Designing a minibinder against a PE PGRS family protein

The target is a PE PGRS family protein from the Mycobacterium tuberculosis complex.

Target sequence: MAVNPGGNIYVTNQGSNTVSVIDPATNTVTGSITDGNGPSGVAVSPVTGLVFVTNFDSNTVSVIDPNTNTVTGSIPVGTGAYGVAVNPGGNIYVTNQFSNTVSVIDPATNTVTGSPITVGTAPTGVAVNPVTGEVYVTNFAGDTVSVIS

Starting binder sequence: VREIPAPLPPPGKFLSDLKAEIRKMLENFSDEISEEEYEELERAENFEEFDRIMERIIEGMSEKKRKKAEMMREQFRIAVEKYEARLAQ

Predicted starting complex, target first:
């Protein structure tokens, strides 16, 4: 689930391969976006309003235009794309659960920048401290939290 | 990248947390898992029972879904092994 301040709420539906659009003024579902296979994580850029959805089965990240609520891009990432987080004014970070890496997406181009970052085993959760820019990754099958600076 | 130690919860909490996380991941396979099978997983009282139920569910899946489900199951087993090793320290 992800919220764009002053905008819609986006909720992934893994089993149906859709993303639901919720109007925060009424708390009702107003749309359904057909997405790639296995939508898992969703995050919204507070700068652009673009919505990023990880597709666990497709190994991609979908880009959704908040003005049309349609998928406008598909970004190949690692195997088992699961979690996604946006550093405001910075990059987007995607956990690749089966590759044990994090992909970094440049928001200016909506493409992966650099080589995948190696983290612990089975990374799933990801969060960004917007003050420091540090990225925290929980490794589901590991005994550590990875910190990306 | 630096690594910091993950929390080390008591076994009962670790099991319940691990089951909850696996439950979320299994939503990617929800069209191949019956409600009864979800209930069996929820009722599992230990790691071995949970793993045995997962094995049976995965064996019944389509080829397309089975590979990723087996990878997830292996990660569950690794998580348990690392947790038990930490308890032994």
């Amino acid at each position: 689930m992800a919220v764009n301040p002053g905008g819609n709420i986006y909720v992934t539906n893994q089993g149906s391969n859709t993303v639901s659009v919720i109007d925060p003024a009424t708390n009702t579902v107003t749309g359904s976006i057909t997405d790639g296979n296995g939508p898992s994580g969703v995050a919204v850029s507070p700068v652009t309003g673009l919505v990023f959805v990880t597709n666990f089965d497709s190994n991609t990240v979908s880009v959704i235009d908040p003005n049309t609520n349609t998928v406008t891009g598909s970004i190949p990432v690692g195997t088992g794309a699961y979690g996604v987080a946006v550093n405001p004014g910075g990059n987007i970070y995607v956990t690749n659960q089966f590759s044990n890496t994090v992909s970094v997406i440049d928001p200016a181009t909506n493409t992966v920048t650099g080589s995948p970052i190696t983290v612990g085993t089975a990374p799933t959760g990801v969060a960004v401290n917007p003050v420091t820019g540090e990225v925290y990754v929980t490794n589901f099958a590991g005994d550590t939290v990875s910190v990306i600076s | 990248v630096r690594e910091i130690p993950a929390p080390l919860p008591p076994p009962g909490k670790f099991l319940s947390d691990l089951k909850a996380e696996i439950r979320k991941m299994l939503e990617n396979f929800s069209d191949e898992i019956s409600e009864e099978e979800y209930e069996e997983l929820e009722r599992a009282e230990n790691f071995e029972e949970f793993d045995r139920i997962m094995e049976r569910i995965i064996e019944g899946m389509s080829e397309k879904k089975r590979k990723k489900a087996e990878m997830m199951r292996e990660q569950f087993r690794i998580a348990v092994e690392k947790y038990e090793a930490r308890l032994a320290q």

Every structure here, and every judgment that binding rises, falls or holds, is computed rather than measured.

The first round introduces E3L, E21K, I22V and K82F, which, according to the structural model, decrease binding. The binder's Glu3 hydrogen-bonds to target Thr144 and Ser146, which leucine cannot do, and the shorter Val22 no longer reaches target Phe140. A salt bridge from the new Lys21 to target Asp143 apparently fails to compensate. The starting design remains the running best.

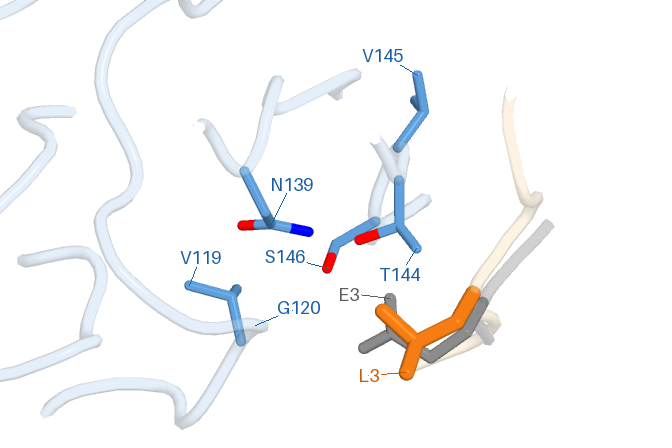
E3L beside target Asn139, Thr144 and Ser146, with the old side chain gray, the new one orange and target residues blue. Throughout, dashed lines are the polar contacts of just the one model drawn; the discussion ignores those that don't recur across predictions.

In round two, the predicted binding outcome for M25I, N28R and A79Y is a loss. In the binder's first helix, Met25 spans target Tyr82, Gln97 and Phe140, whereas isoleucine touches only Phe140. Arg28 reaches target Tyr82 but gives up a backbone hydrogen bond to Gln14. Although Tyr79 covers more of the target than alanine does, the set is discarded.

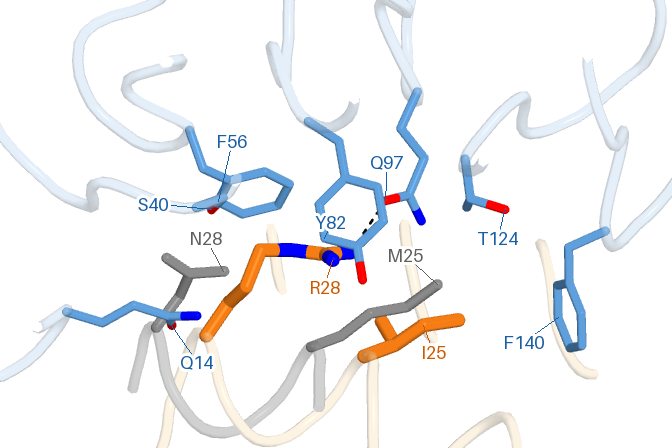
N28R and M25I near target Gln14, Phe56, Tyr82 and Phe140.

In round three, the variant with K24E, Q75N and E84K is expected to perform better than the running best. Asn75, in the binder's fourth helix, still rests against target Ala122, Phe140 and Ala141 but lacks glutamine's hydrogen bonds to Gln97. Binder positions 24 and 84 hardly engage the target. Elsewhere, the binder's Glu21 gains a hydrogen bond to target Thr124, but the contacts offer no clear explanation. All three substitutions are carried forward.

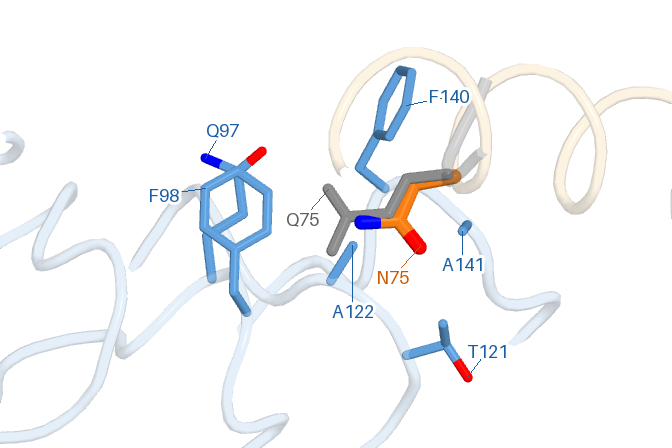
Q75N among target Gln97, Ala122, Phe140 and Ala141.

After M25P, M71R and N75Q in round four, the binder is predicted to bind much more loosely. Gln75 restores the hydrogen bonds to target Gln97, and Arg71 adds one to the backbone of target Phe98. Pro25, however, loses target Gln97 and Phe140, and proline, lacking an amide hydrogen, may destabilize the first helix. None is kept.

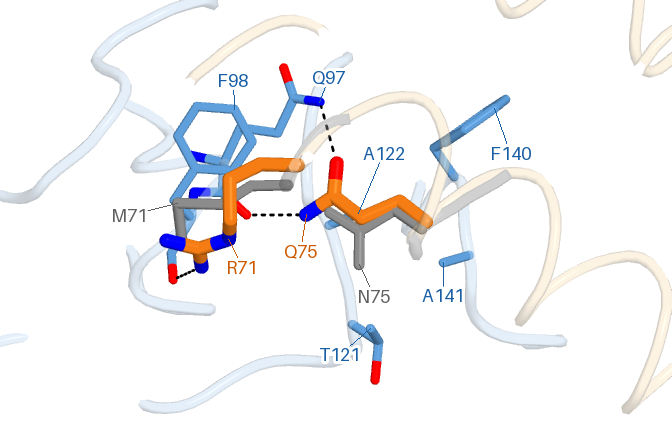
N75Q and M71R beside target Gln97, Phe98 and Phe140.

Round five brings V1I, R2L, M25F and F76I, and this variant seems, in the model, to bind far less strongly than the running best. Leu2 keeps the backbone pairing between the binder's strand and target Val147 but forfeits arginine's salt bridge to target Glu134, a plausible cost. Ile1 spreads onto target Ile117 and Ile148, and Phe25 lies against target Tyr82, Thr124 and Phe140, yet this hydrophobic contact does not rescue the set.

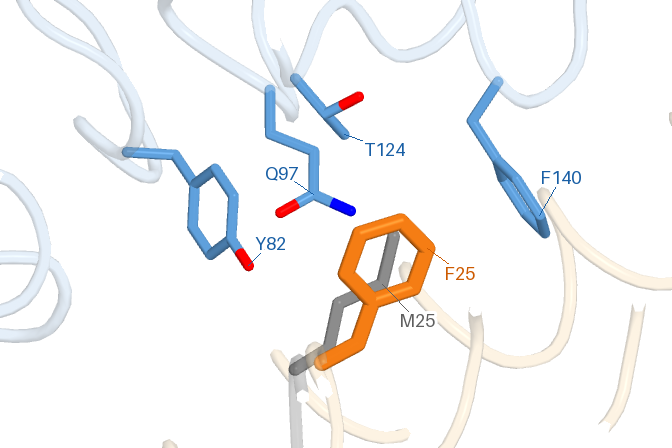
M25F among target Tyr82, Gln97, Thr124 and Phe140.

Once S30R, A79K and K82R are introduced in round six, the computed interaction strengthens. The binder's Ala79 touches only target Ala141. Lysine reaches further, forming a salt bridge with target Asp143 and a hydrogen bond to the backbone of Phe140. The binder's Arg82 hydrogen-bonds to the backbone of target Ala141, while Arg30 makes no lasting contact. Long cationic side chains appear to suit this turn, with its carboxylate and accessible carbonyls. This variant becomes the running best.

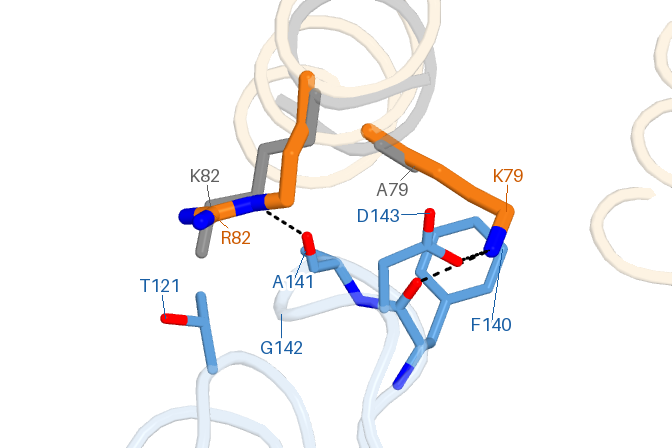
K82R and A79K beside target Phe140, Ala141, Gly142 and Asp143.

Round seven tests R2N, M25I and K79L, which, according to the model, sharply decrease binding. The binder cannot be placed reliably on the target, so its new contacts are unknown. Removing the charges that pair with target Glu134 and Asp143 is a reasonable suspect, and the set is dropped.

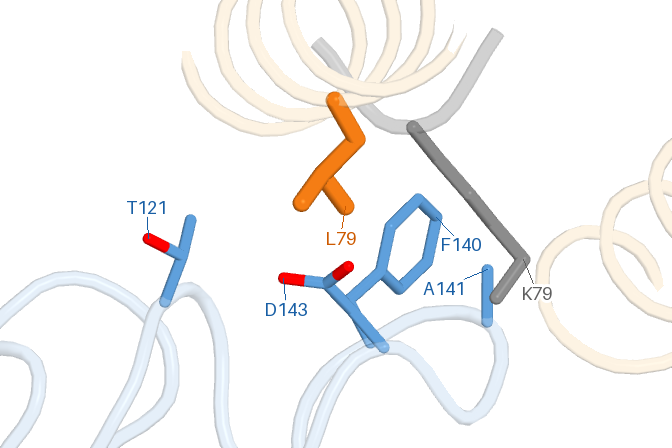
K79L with target Phe140, Ala141 and Asp143.

For L18K, E21V and I22K in round eight, the predicted outcome against the running best is a large loss. The binder's Leu18 and Ile22 both lie against target Phe140, and neither lysine holds that contact, though Val21 does. An aromatic ring is probably better served by uncharged neighbors at these two positions, so the set is left behind.

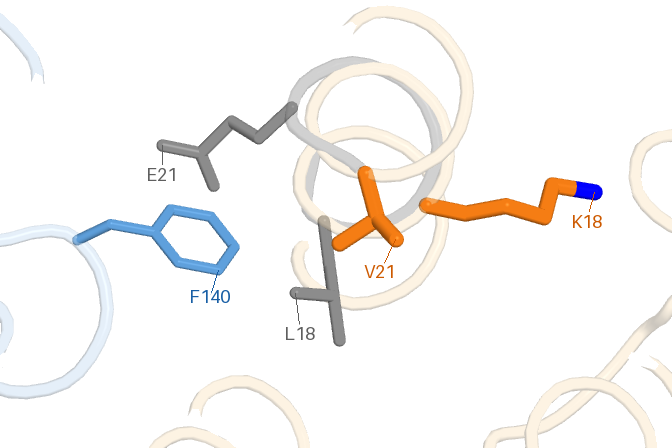
E21V and L18K near target Phe140, with the old binder laid onto the new pose.

In round nine, the E21Y, M25N and R82M variant is expected to perform worse than the running best. The binder's Tyr21 and Asn25 both hydrogen-bond to target Gln97, but Asn25 leaves target Phe140, and Met82 cannot donate arginine's hydrogen bond to the target Ala141 backbone. Bonding to Gln97 does not by itself ensure a gain, and the running best stands.

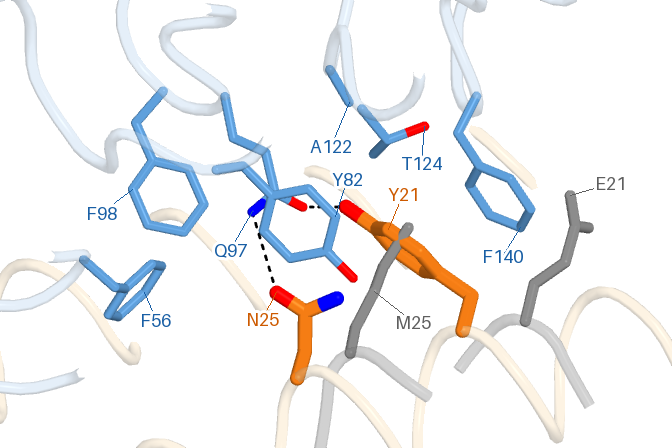
E21Y and M25N near target Gln97, Thr124 and Phe140.

After R2N, N28V, K68Y and M72V in round ten, predicted binding is much looser. The binder's Lys68 donates hydrogen bonds to the backbone of target Phe56 and Asp57, an arrangement suited to a flexible chain with an ammonium tip. Tyrosine loses these, though it still bonds to target Asn59. Val28 gives up hydrogen bonding to target Gln14, and Asn2 loses the bridge to target Glu134. Any of these could matter, and none is adopted.

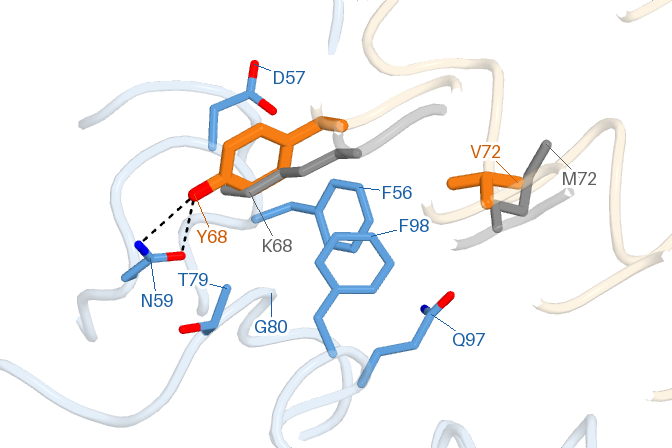
K68Y and M72V near target Phe56, Asp57, Asn59 and Phe98.

Round eleven combines E3R, F29G, R82K and R86H, and the modelled variant appears to bind far less strongly. Arg3 trades glutamate's hydrogen bonds with target Asn139, Thr144 and Ser146 for one to the Val119 backbone. Gly29 removes a ring that sits against target Phe56 and may loosen the helix, while His86 reduces a salt bridge with target Asp143 to a hydrogen bond. The running best is retained.

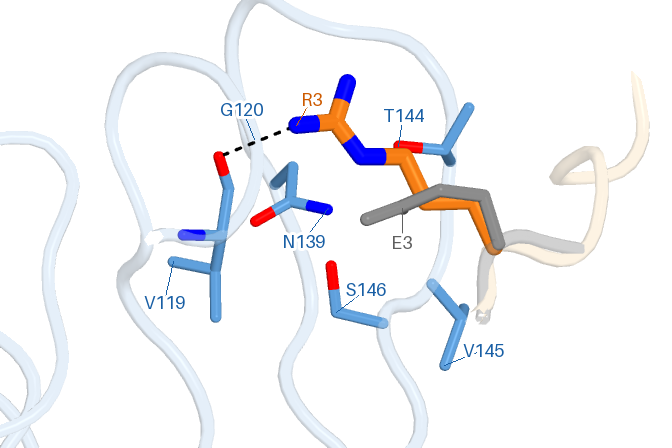
E3R near target Val119, Asn139, Thr144 and Ser146.

Once K68R, M72A and K79M are introduced in round twelve, the computed interaction weakens greatly. No dependable bound arrangement emerges, so only the old contacts offer clues. Alanine is probably too short to replace Met72 against target Phe98, arginine may not fit the site of Lys68, and methionine has no charge for target Asp143. The set is discarded.

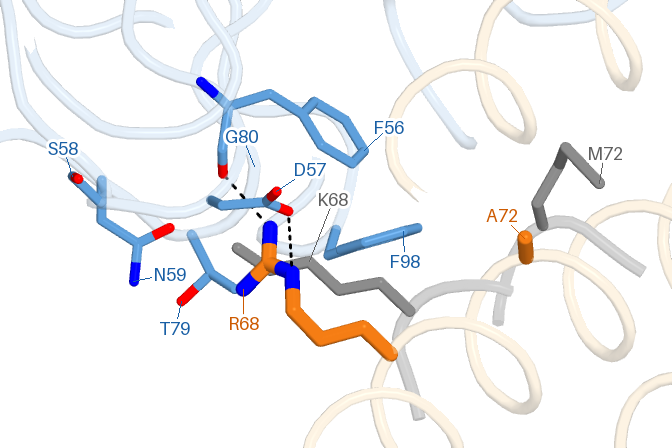
K68R and M72A near target Phe56, Asp57, Asn59 and Phe98.

Round thirteen applies E24D, M25A and K79S, which, according to the model, greatly decrease binding. All three shorten binder side chains. Ala25 falls away from target Phe140, and Ser79 still touches that residue but loses both the hydrogen bond to its backbone and the salt bridge to Asp143. Reach seems to matter here, and the longer residues stay.

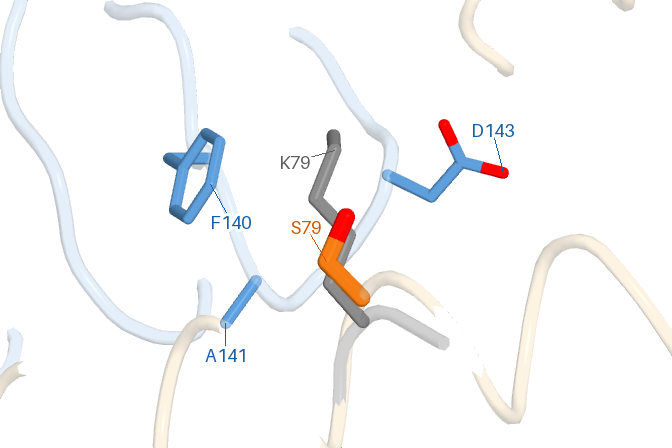
K79S beside target Phe140, Ala141 and Asp143.

In round fourteen, the predicted outcome for A6L, P9A, L18T and M25Q is a gain. Leu6, just past the binder's strand, keeps the backbone hydrogen bond to target Asp143 and extends its contact to Thr144 and Val145. Gln25 exchanges target Phe140 for contact with Tyr82 and a hydrogen bond to Gln97. Thr18 still touches target Phe140, and Ala9 stays clear of the interface. The credit cannot be divided, and all four enter the running best.

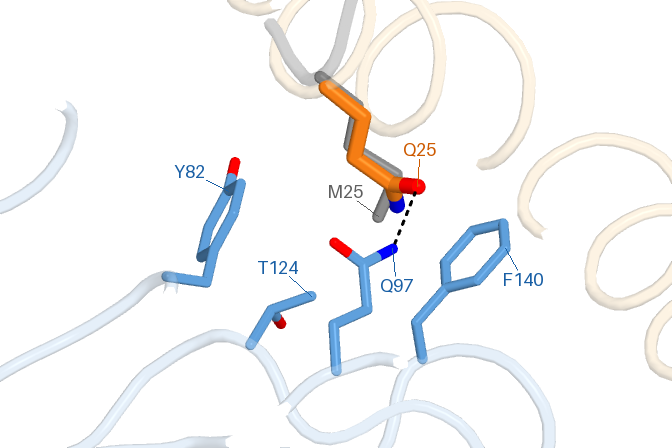
M25Q among target Tyr82, Gln97, Thr124 and Phe140.

In round fifteen, the P5H, L6R and Q25L variant is expected to perform on par with the running best. Leu25 replaces the hydrogen bond to target Gln97 with contact on Thr124 and Phe140, suggesting that this position accepts either chemistry. Arg6 keeps the backbone bond but loses target Val145, while His5 touches target Thr144. The binder's Glu3 also loses its bonds to target Asn139 and Ser146, so those may be dispensable. The running best is unchanged.

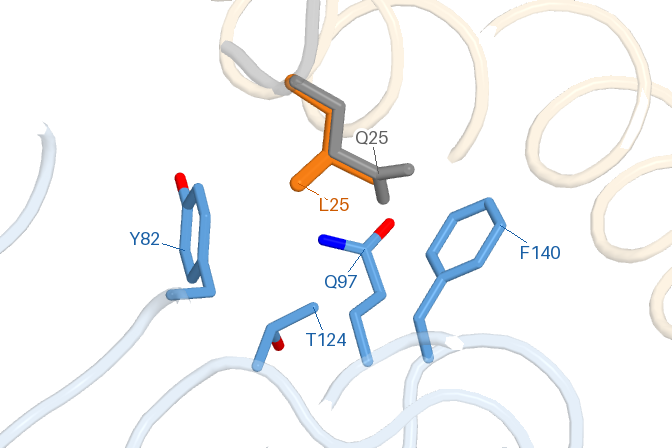
Q25L among target Tyr82, Gln97, Thr124 and Phe140.

After F29Y, M71S and F76Y in round sixteen, the binder is predicted to bind about as before. Tyr29 preserves the aromatic contact with target Phe56, Ser71 still meets target Phe98, and binder position 76 only grazes target Phe140 with either ring. These substitutions seem tolerated but are not carried forward.

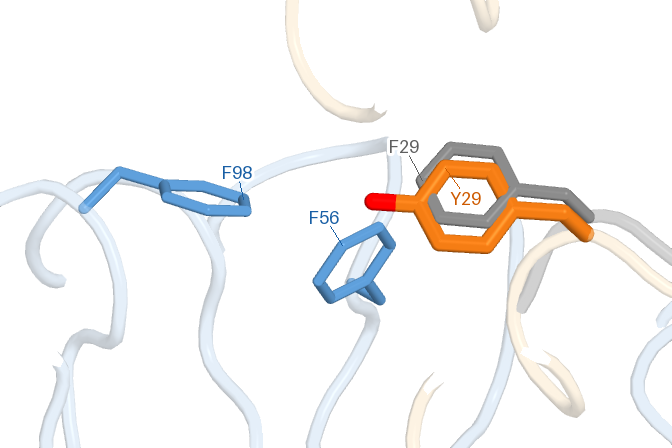
F29Y beside target Phe56 and Phe98.

Round seventeen introduces E3S, K79V and R82V, and the variant seems, by prediction, to bind far less strongly than the running best. Ser3 makes none of glutamate's hydrogen bonds to the target strand. Val79 keeps nonpolar contact with target Phe140 and Ala141 but loses lysine's salt bridge and hydrogen bond, and Val82 scarcely reaches target Gly142. Shape alone appears insufficient at this turn, and the set is dropped.

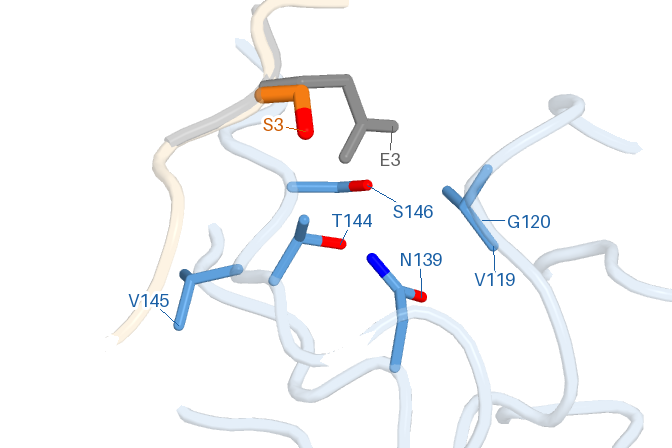
E3S near target Asn139, Thr144 and Ser146.

Once R2E, I22W, E24F and D31E are introduced in round eighteen, the computed interaction weakens markedly. The binder's Glu2 loses the salt bridge to target Glu134, and Glu31 sits near target Asp57, so both may meet repulsion. Trp22, despite its size, loses contact with target Phe140. Phe24 gains contact with target Tyr82, but the set is not kept.

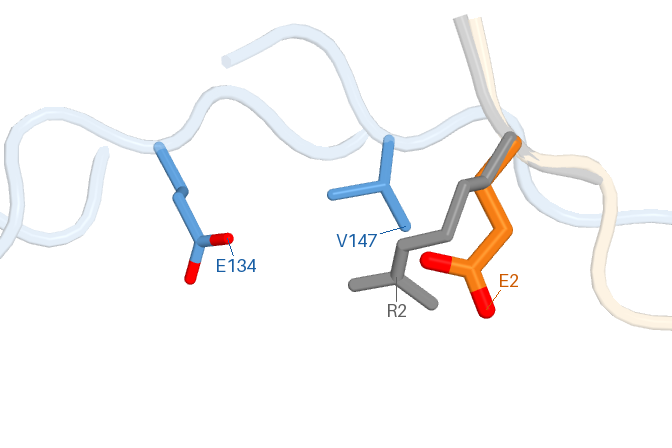
R2E beside target Glu134 and Val147.

The best design overall comes from round fourteen and is predicted to bind far better than the start, with a confidently modelled interface. It carries A6L, P9A, L18T, K24E, M25Q, S30R, Q75N, A79K, K82R and E84K.

Final binder sequence: VREIPLPLAPPGKFLSDTKAEIREQLENFRDEISEEEYEELERAENFEEFDRIMERIIEGMSEKKRKKAEMMRENFRIKVERYKARLAQ

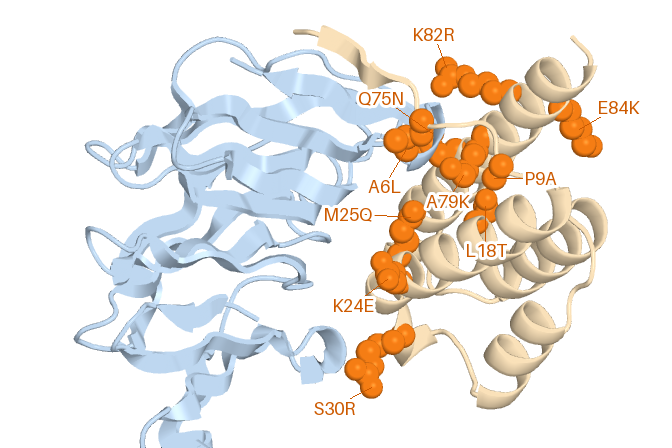
The whole final complex, with the target pale blue, the binder pale orange and side chains that differ from the start as orange spheres.

Because substitutions come in groups, each preference is an inference. The predictions favor a binder whose N-terminal segment pairs backbone to backbone with target Asp143, Val145 and Val147, with glutamate at position 3 facing the strand's polar side chains. They also favor positive charges placed against the target's acids: Arg2 for Glu134, Lys79 for Asp143 and Lys65, never varied, for Asp57. Lys68 and Asn28 supply hydrogen bonds around target Phe56, and a long basic side chain at binder position 82 suits target Gly142.

The target's aromatic rings carry the rest of the interface. The predictions favor leucine or threonine at binder position 18, Ile22 and the compact Asn75 against target Phe140, an aromatic residue at 29 against target Phe56, and Met72 against target Phe98. Glutamine or leucine serves at binder position 25, beside target Tyr82. They disfavor removing the charge at binder position 2 or 79, replacing Lys68 or Ile22, putting proline or alanine at 25, and adding acids near target Glu134 or Asp57.